# Side-chain recognition in a minibinder designed against YbeY

Target, the bacterial endoribonuclease YbeY: MPVTVLARRRIHGLRTRPLGDFVERALEHLGQASAEVCVSLVSDAEIQALNRQYRHKDRPTDVLAFPVREGERIPGDEQHLGDVVISVDTARRQAEEHGRSLEEELATLLIHGLLHLLGYDHERSPAEARKMRQLERRLAATVGPLRLRGEFLT

Starting binder, 66 residues: GKKKRIEFPLPDSGDTFIIEADVDKLTERKARRLFKRTIGPFVKKSEAEEEETFQAFMKAIRRARQ

Structure prediction before any mutation:
Amino acid sequence: MPVTVLARRRIHGLRTRPLGDFVERALEHLGQASAEVCVSLVSDAEIQALNRQYRHKDRPTDVLAFPVREGERIPGDEQHLGDVVISVDTARRQAEEHGRSLEEELATLLIHGLLHLLGYDHERSPAEARKMRQLERRLAATVGPLRLRGEFLT
Amino acid sequence: GKKKRIEFPLPDSGDTFIIEADVDKLTERKARRLFKRTIGPFVKKSEAEEEETFQAFMKAIRRARQ
Repeated sequence: MPVTVLARRRIHGLRTRPLGDFVERALEHLGQASAEVCVSLVSDAEIQALNRQYRHKDRPTDVLAFPVREGERIPGDEQHLGDVVISVDTARRQAEEHGRSLEEELATLLIHGLLHLLGYDHERSPAEARKMRQLERRLAATVGPLRLRGEFLT
Repeated sequence: GKKKRIEFPLPDSGDTFIIEADVDKLTERKARRLFKRTIGPFVKKSEAEEEETFQAFMKAIRRARQ
């Protein structure tokens, strides 16, 4: 099933095809190959507006996940799993703090968002948080790298 | 259908959104959900201007289907 990707061209120089391919591989490894997902790479300002509107928090965040149960039903949309929105601005800062590439940080955030769409919730219990982190590491190791040509970033 | 690449320029900013999607499955309701999760909050001058921008977004999607 197709993954929809939206990103700003000028801000980040990112290619959308590798993002879509990565998310499709991750969904396949999660047993969700027929799922439809929308993934959006946005700025801090854009995700702050979303966070304010939908979470009542007027600040940027790294990722927002919108499971299908949080929106209006759309007839004929039964394969839709939800939407993942990532701030590339925050991801860049976190990549520097974590000592890894933007591509590695985005892959981590994408996997995290997808697991939230599937109902994993690291805040439910310490045991669930550990299982979610273990699954995230396993997926990062098996899905293969996200390659966005991060050398265009300065 | 297969994925298509749509370039949607924003008239006020000189920036462009790149959308890769199966445009045959990107119905108006699904497109509005995507728009509200990305473009809409950012172009929020008025409800009328937001709707006008959304209709331009739908025209870009419909052109990509052809």

The site has two parts. In one, the binder's second strand pairs with the target backbone at Val5, Ala7 and Arg9. In the other, the binder's first helix lies across target Leu6, Tyr54 and Phe66, near the acidic Glu36, Asp77 and Asp83.

All structures and effects on binding described here are computed, not measured. Each variant is compared with the parent sequence, the best design up to that point. Swapped residues always belong to the binder, and their contact partners to the target.

Variant 1. Arginine in place of Lys25, with glutamine in place of Lys30, is disfavored by the calculation. Arg25 gains a salt bridge to Glu36, but Gln30 trades the lysine's bridges to Glu36 and Asp77 for a hydrogen bond to Glu36 and contact with His80. The two effects cannot be separated here.

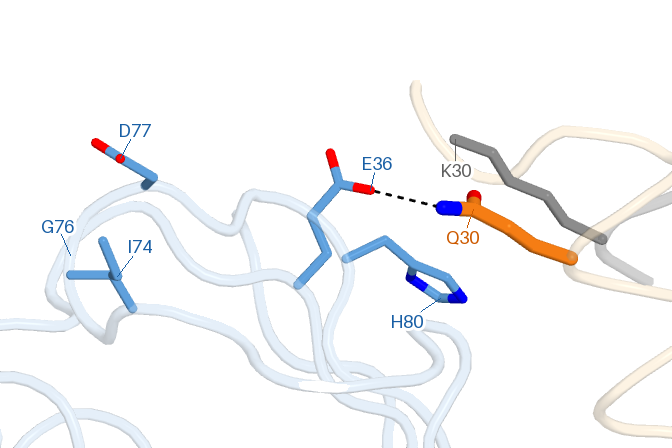
Glutamine in place of Lys30 near target Glu36, Asp77 and His80, with the old side chain gray, the new one orange and target residues blue. Dashes in these pictures mark polar contacts in a single prediction; only those that persist from model to model count as bonds in the text.

Variant 2. The calculation strongly disfavors valine in place of Ile18 combined with glutamine in place of Lys30. Val18 preserves the backbone bond to Ala7 and the packing on Arg9, while Gln30 holds only a hydrogen bond to Glu36. The contacts do not explain so large a penalty.

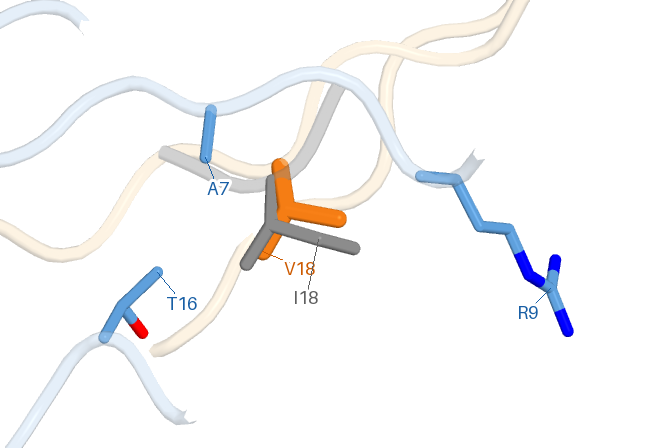
Valine in place of Ile18 beside target Ala7, Arg9 and Thr16.

Variant 3. Tyrosine in place of Ile18 and tryptophan in place of Arg37 are together disfavored. Tyr18 retains the strand contacts. Trp37, on the first helix, still lies against Tyr54 and Phe66, but loses the hydrogen bond to Tyr54 and meets Asp83 with a hydrogen bond instead of a salt bridge. Either large ring may be a poor fit.

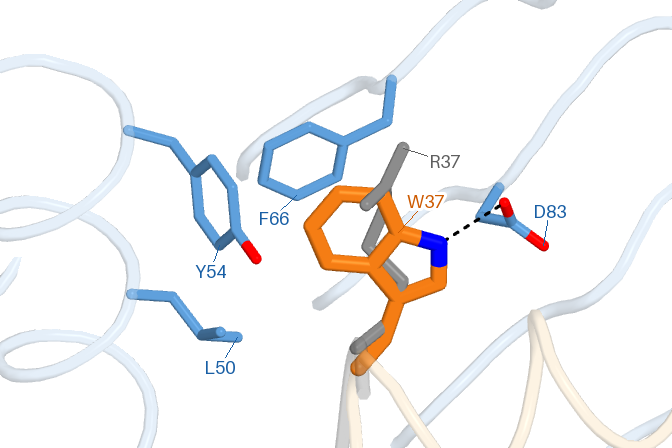
Tryptophan in place of Arg37 among target Leu50, Tyr54, Phe66 and Asp83.

Variant 4. Glutamine in place of Lys30, on its own, is disfavored by the calculation. Salt bridges to Glu36 and Asp77 become hydrogen bonds, and binder Arg33 shifts from Asp77 to Asp83. An amide seems to gain less than lysine from this acidic patch, which may contribute to variants 1 and 2.

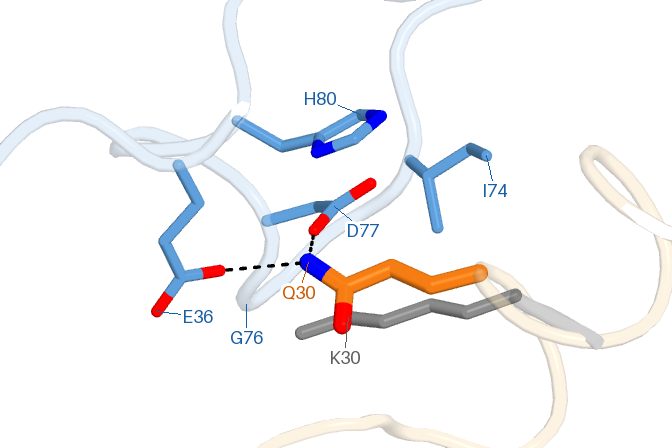
Glutamine in place of Lys30 near target Glu36, Asp77 and His80.

Variant 5. With tryptophan in place of Phe42, the design is disfavored. The larger ring keeps Ala45 and Glu46 and also reaches Ala49, but binder Arg37 loses its hydrogen bond to Tyr54. The added bulk may disturb how the helix sits.

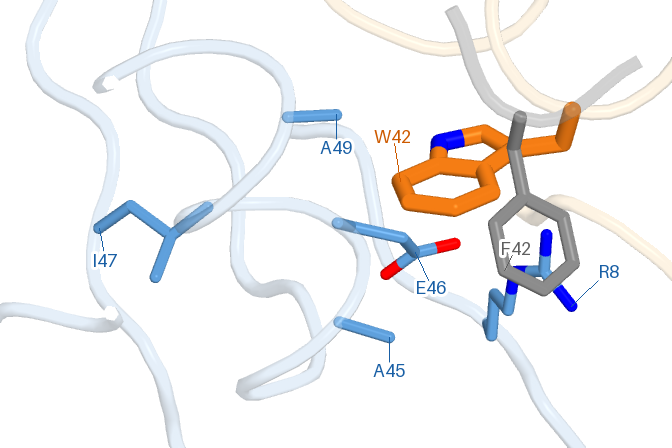
Tryptophan in place of Phe42 beside target Ala45, Glu46 and Ala49.

Variant 6. The calculation disfavors asparagine in place of Lys30 paired with histidine in place of Arg33. Asn30 scarcely reaches Glu36 or Asp77, and His33 exchanges a bridge to Asp77 and packing on His80 for a hydrogen bond to Asp83. Both swaps shorten a side chain and reduce positive charge opposite an acidic surface, a plausible cost.

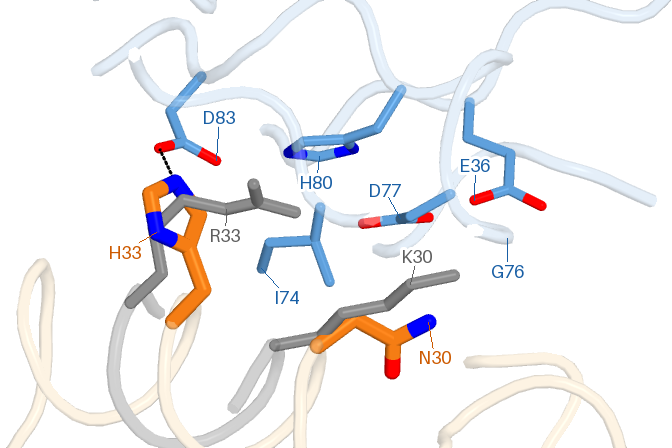
Asparagine in place of Lys30 and histidine in place of Arg33, near target Glu36, Asp77 and Asp83.

Variant 7. Arginine in place of Lys3, glutamate in place of Asp24 and glutamine in place of Lys30 are jointly disfavored. In the amino-terminal loop, Arg3 bridges both Asp21 and Glu24, where lysine bridged only the latter. Position 24 has no lasting contact either way. Gln30, already unfavorable alone, could mask any benefit.

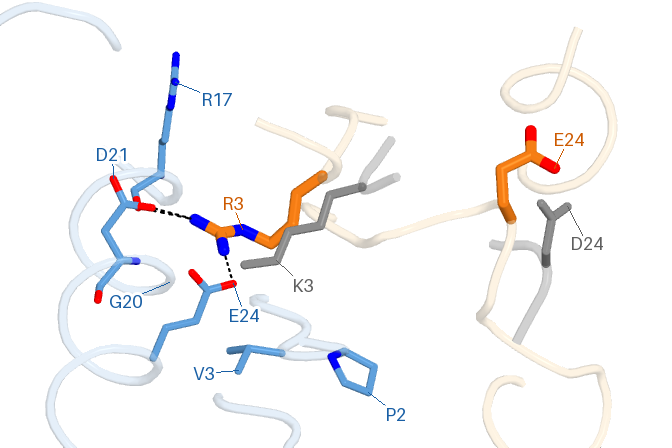
Arginine in place of Lys3 and glutamate in place of Asp24, with target Arg17, Asp21 and Glu24.

Variant 8. Arginine in place of Lys3, glutamate in place of Asp15 and leucine in place of Arg37 are jointly favored by the calculation. Arg3 again spans Asp21 and Glu24, and its backbone partner moves from Val3 to Arg17. The longer Glu15 extends the pairing with Arg8 to Arg10. Leu37 gives up arginine's polar bonds but packs against Tyr54, Phe66 and Asp83, a partly aromatic surface suited to a hydrocarbon side chain. No swap can be credited alone, and all three enter the parent sequence.

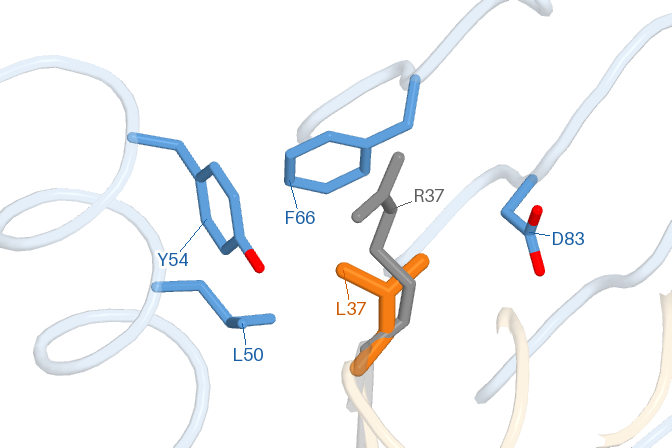
Leucine in place of Arg37 among target Leu50, Tyr54, Phe66 and Asp83.

Variant 9. Valine in place of Ile18 makes essentially no difference to the calculation. Both residues bond to the Ala7 backbone and touch Arg9 and Thr16, so the extra carbon of isoleucine appears dispensable in this setting. The parent sequence keeps Ile18.

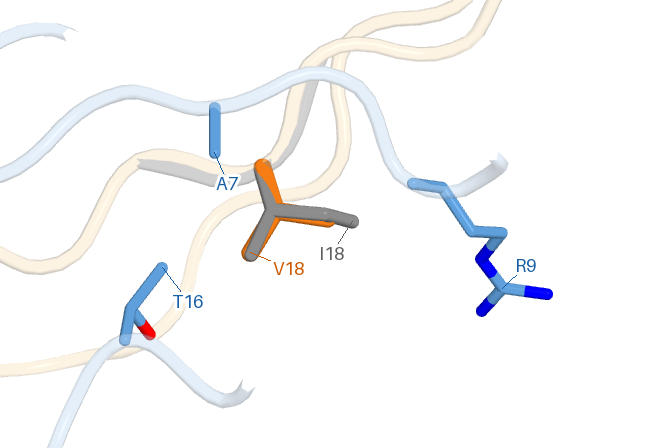
Valine in place of Ile18 beside target Ala7, Arg9 and Thr16.

Variant 10. Tryptophan in place of Glu20, with arginine in place of Leu37, is strongly disfavored. Trp20 maintains strand pairing with Val5 but loses the salt bridge and backbone hydrogen bond to Arg17. Arg37 recovers its bridge to Asp83 but leaves Tyr54. Either loss could matter.

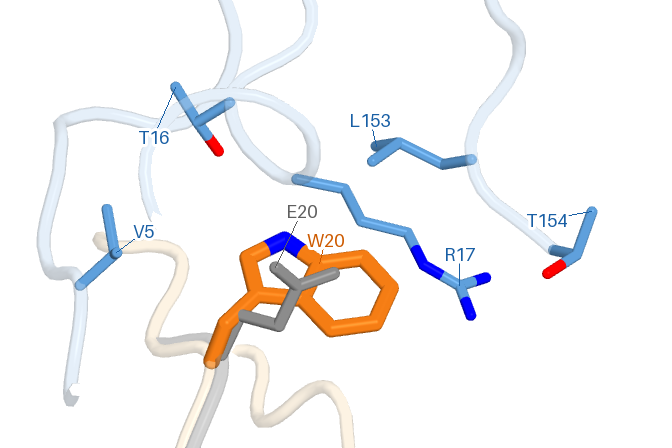
Tryptophan in place of Glu20 near target Val5, Thr16 and Arg17.

Variant 11. The calculation favors valine in place of Ile18 together with leucine in place of Ile19. Their own partners are unchanged, with Leu19 still resting on Leu6, but binder Leu34 now touches Cys38 and binder Thr38 bonds to Ser40. Since Val18 alone is neutral, the gain probably comes from Leu19 or the combination, perhaps through better seating of the helix. Both swaps are carried forward.

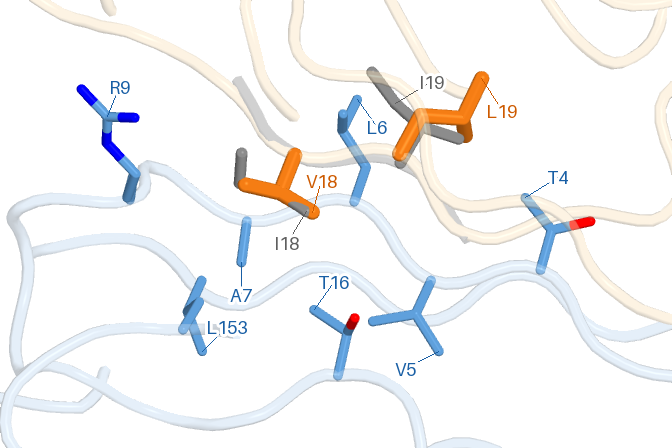
Valine in place of Ile18 and leucine in place of Ile19, along target Val5, Leu6, Ala7 and Arg9.

Variant 12. Alanine in place of Lys2 and glutamine in place of Glu50 leave the prediction about level. Neither position, one in a loop and one on the second helix, holds a persistent contact before or after. The parent sequence stands.

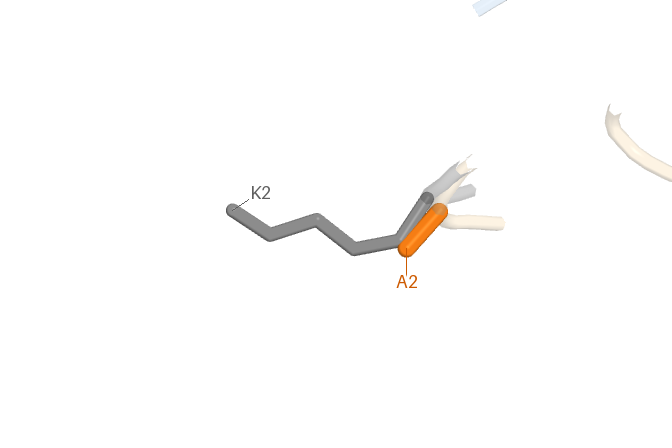
Alanine in place of Lys2, with no target residue close enough to draw.

Variant 13. Isoleucine in place of Lys30 is favored by the calculation. The bridges to Glu36 and Asp77 vanish, leaving only packing on His80, so charge is not essential here. A compact nonpolar group may fit beside the histidine better than a flexible polar one, although the contacts alone do not account for the gain. Ile30 joins the parent sequence.

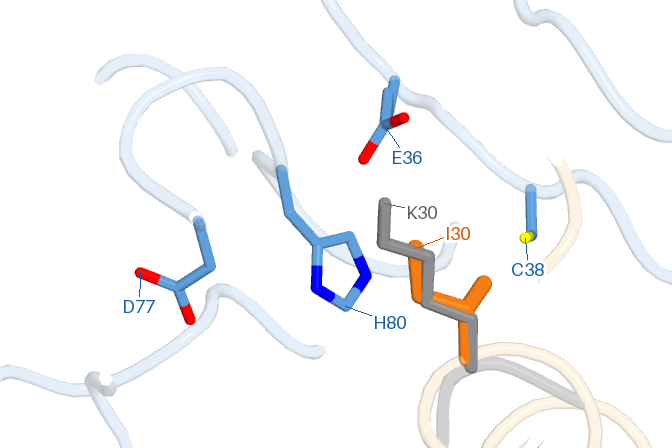
Isoleucine in place of Lys30 near target Glu36, Cys38, Asp77 and His80.

Variant 14. Methionine in place of Glu7, alanine in place of Glu20 and lysine in place of Leu37 are, as a set, strongly disfavored. Met7, on the first strand, touches Arg9 without the former salt bridge. Ala20 loses contact with Arg17 and the hydrogen bond to Thr16. Lys37 keeps leucine's neighbors but forms no bridge to Asp83. Removing two acids opposite target arginines is one plausible cause.

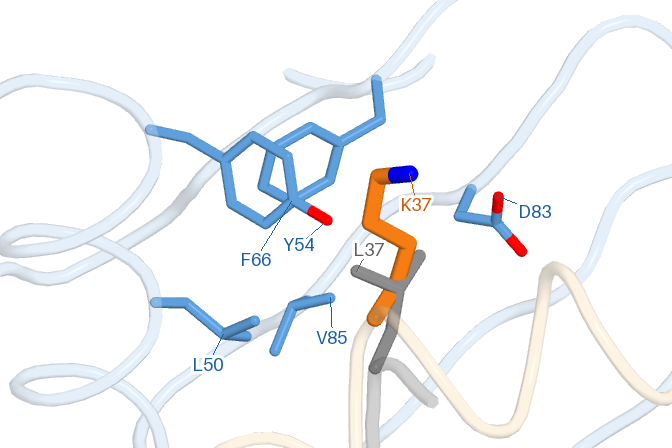
Lysine in place of Leu37 among target Tyr54, Phe66, Asp83 and Val85.

Variant 15. The calculation strongly disfavors glutamate in place of Arg5, lysine in place of Leu26 and lysine in place of Arg33. Glu5 gains a bridge to Arg9, and Lys26 touches Glu36. Arg33, however, bonds to the Phe66 and Pro67 backbones, packs on Val68 and bridges Glu72 and Asp83, whereas Lys33 retains only the Asp83 bridge. Lysine lacks arginine's broad array of hydrogen-bond donors, making this swap a likely but unproven cause.

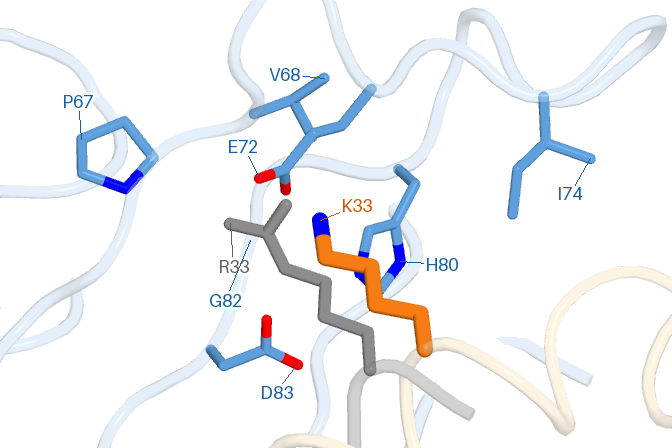
Lysine in place of Arg33 near target Pro67, Val68, Glu72 and Asp83.

Variant 16. Valine in place of Thr16 with glutamine in place of Ile30 is disfavored. Val16 preserves backbone pairing and packing with Arg9. Gln30 stays on His80 and adds a hydrogen bond to Glu36. The result fits glutamine's earlier showing, though Val16 may contribute.

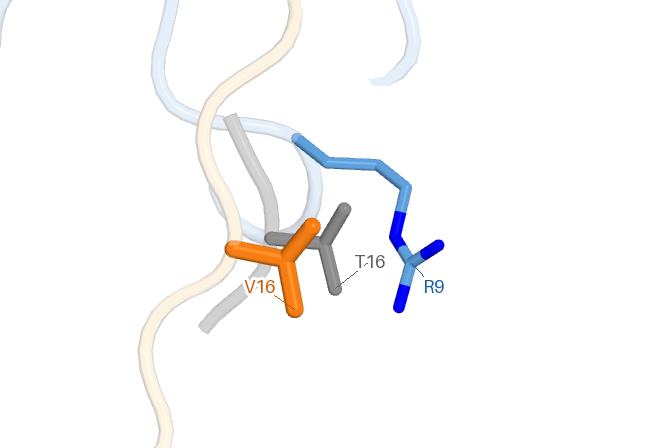
Valine in place of Thr16 beside target Arg9.

Variant 17. Tryptophan in place of Arg3 is strongly disfavored by the calculation. The ring rests on Met1 and Arg17, abandoning the bridges to Asp21 and Glu24 and the bond to the Arg17 backbone. This acidic stretch of target helix appears to need a positive partner.

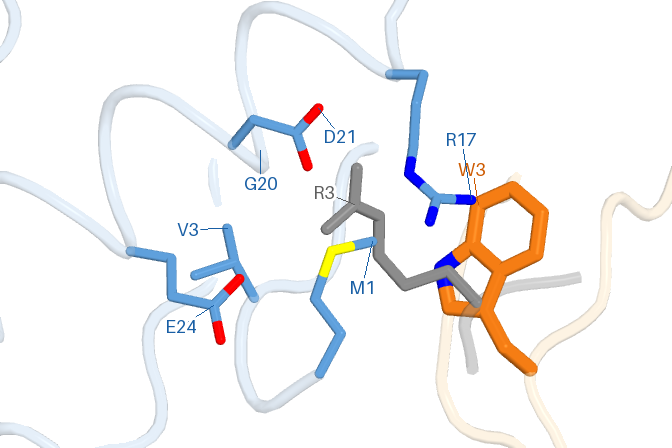
Tryptophan in place of Arg3 near target Met1, Arg17, Asp21 and Glu24.

Variant 18. The calculation disfavors glutamine in place of Ile30 alongside leucine in place of Phe42. Gln30 again adds a bond to Glu36, while the smaller Leu42 keeps Glu46 but loses the ring's contact with Arg8. Either swap may carry the penalty.

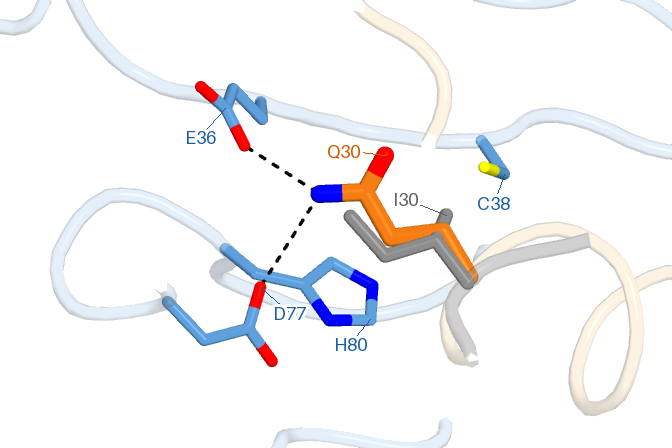
Glutamine in place of Ile30 near target Glu36, Asp77 and His80.

The best design overall is variant 13, which carries Arg3, Glu15, Val18, Leu19, Ile30 and Leu37. The calculation strongly favors it over the starting binder and models its interface with confidence.

Final binder: GKRKRIEFPLPDSGETFVLEADVDKLTERIARRLFKLTIGPFVKKSEAEEEETFQAFMKAIRRARQ

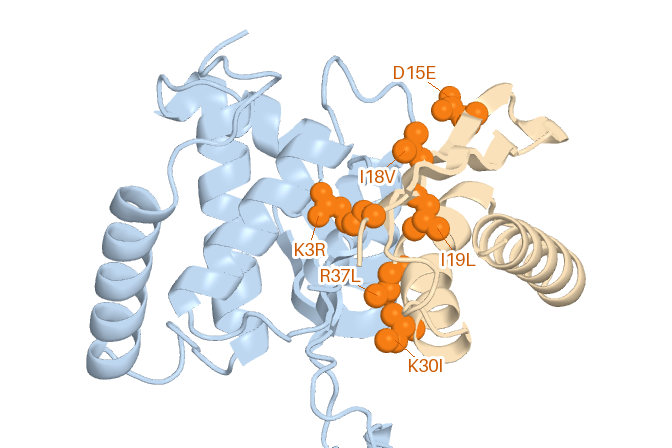
The whole final complex, with the target pale blue, the binder pale orange and side chains that differ from the start as orange spheres.

Against YbeY, the predictions favor a paired strand with a nonpolar center and charged flanks. Binder positions 16, 18 and 20 supply the backbone bonds, while Phe17, Leu19 and Leu34 cover target Leu6. On the binder helix, the preferred design has isoleucine at 30 against target His80, leucine at 37 against target Tyr54 and Phe66, and phenylalanine at 42. It places arginines at 3 and 33 opposite target acids, and glutamates at 7, 15 and 20 beside target arginines. Support for positions 7, 15, 20, 33 and 37 comes only from combined swaps. The clearest choices to avoid, each disfavored on its own, are tryptophan at 3 or 42 and glutamine at 30.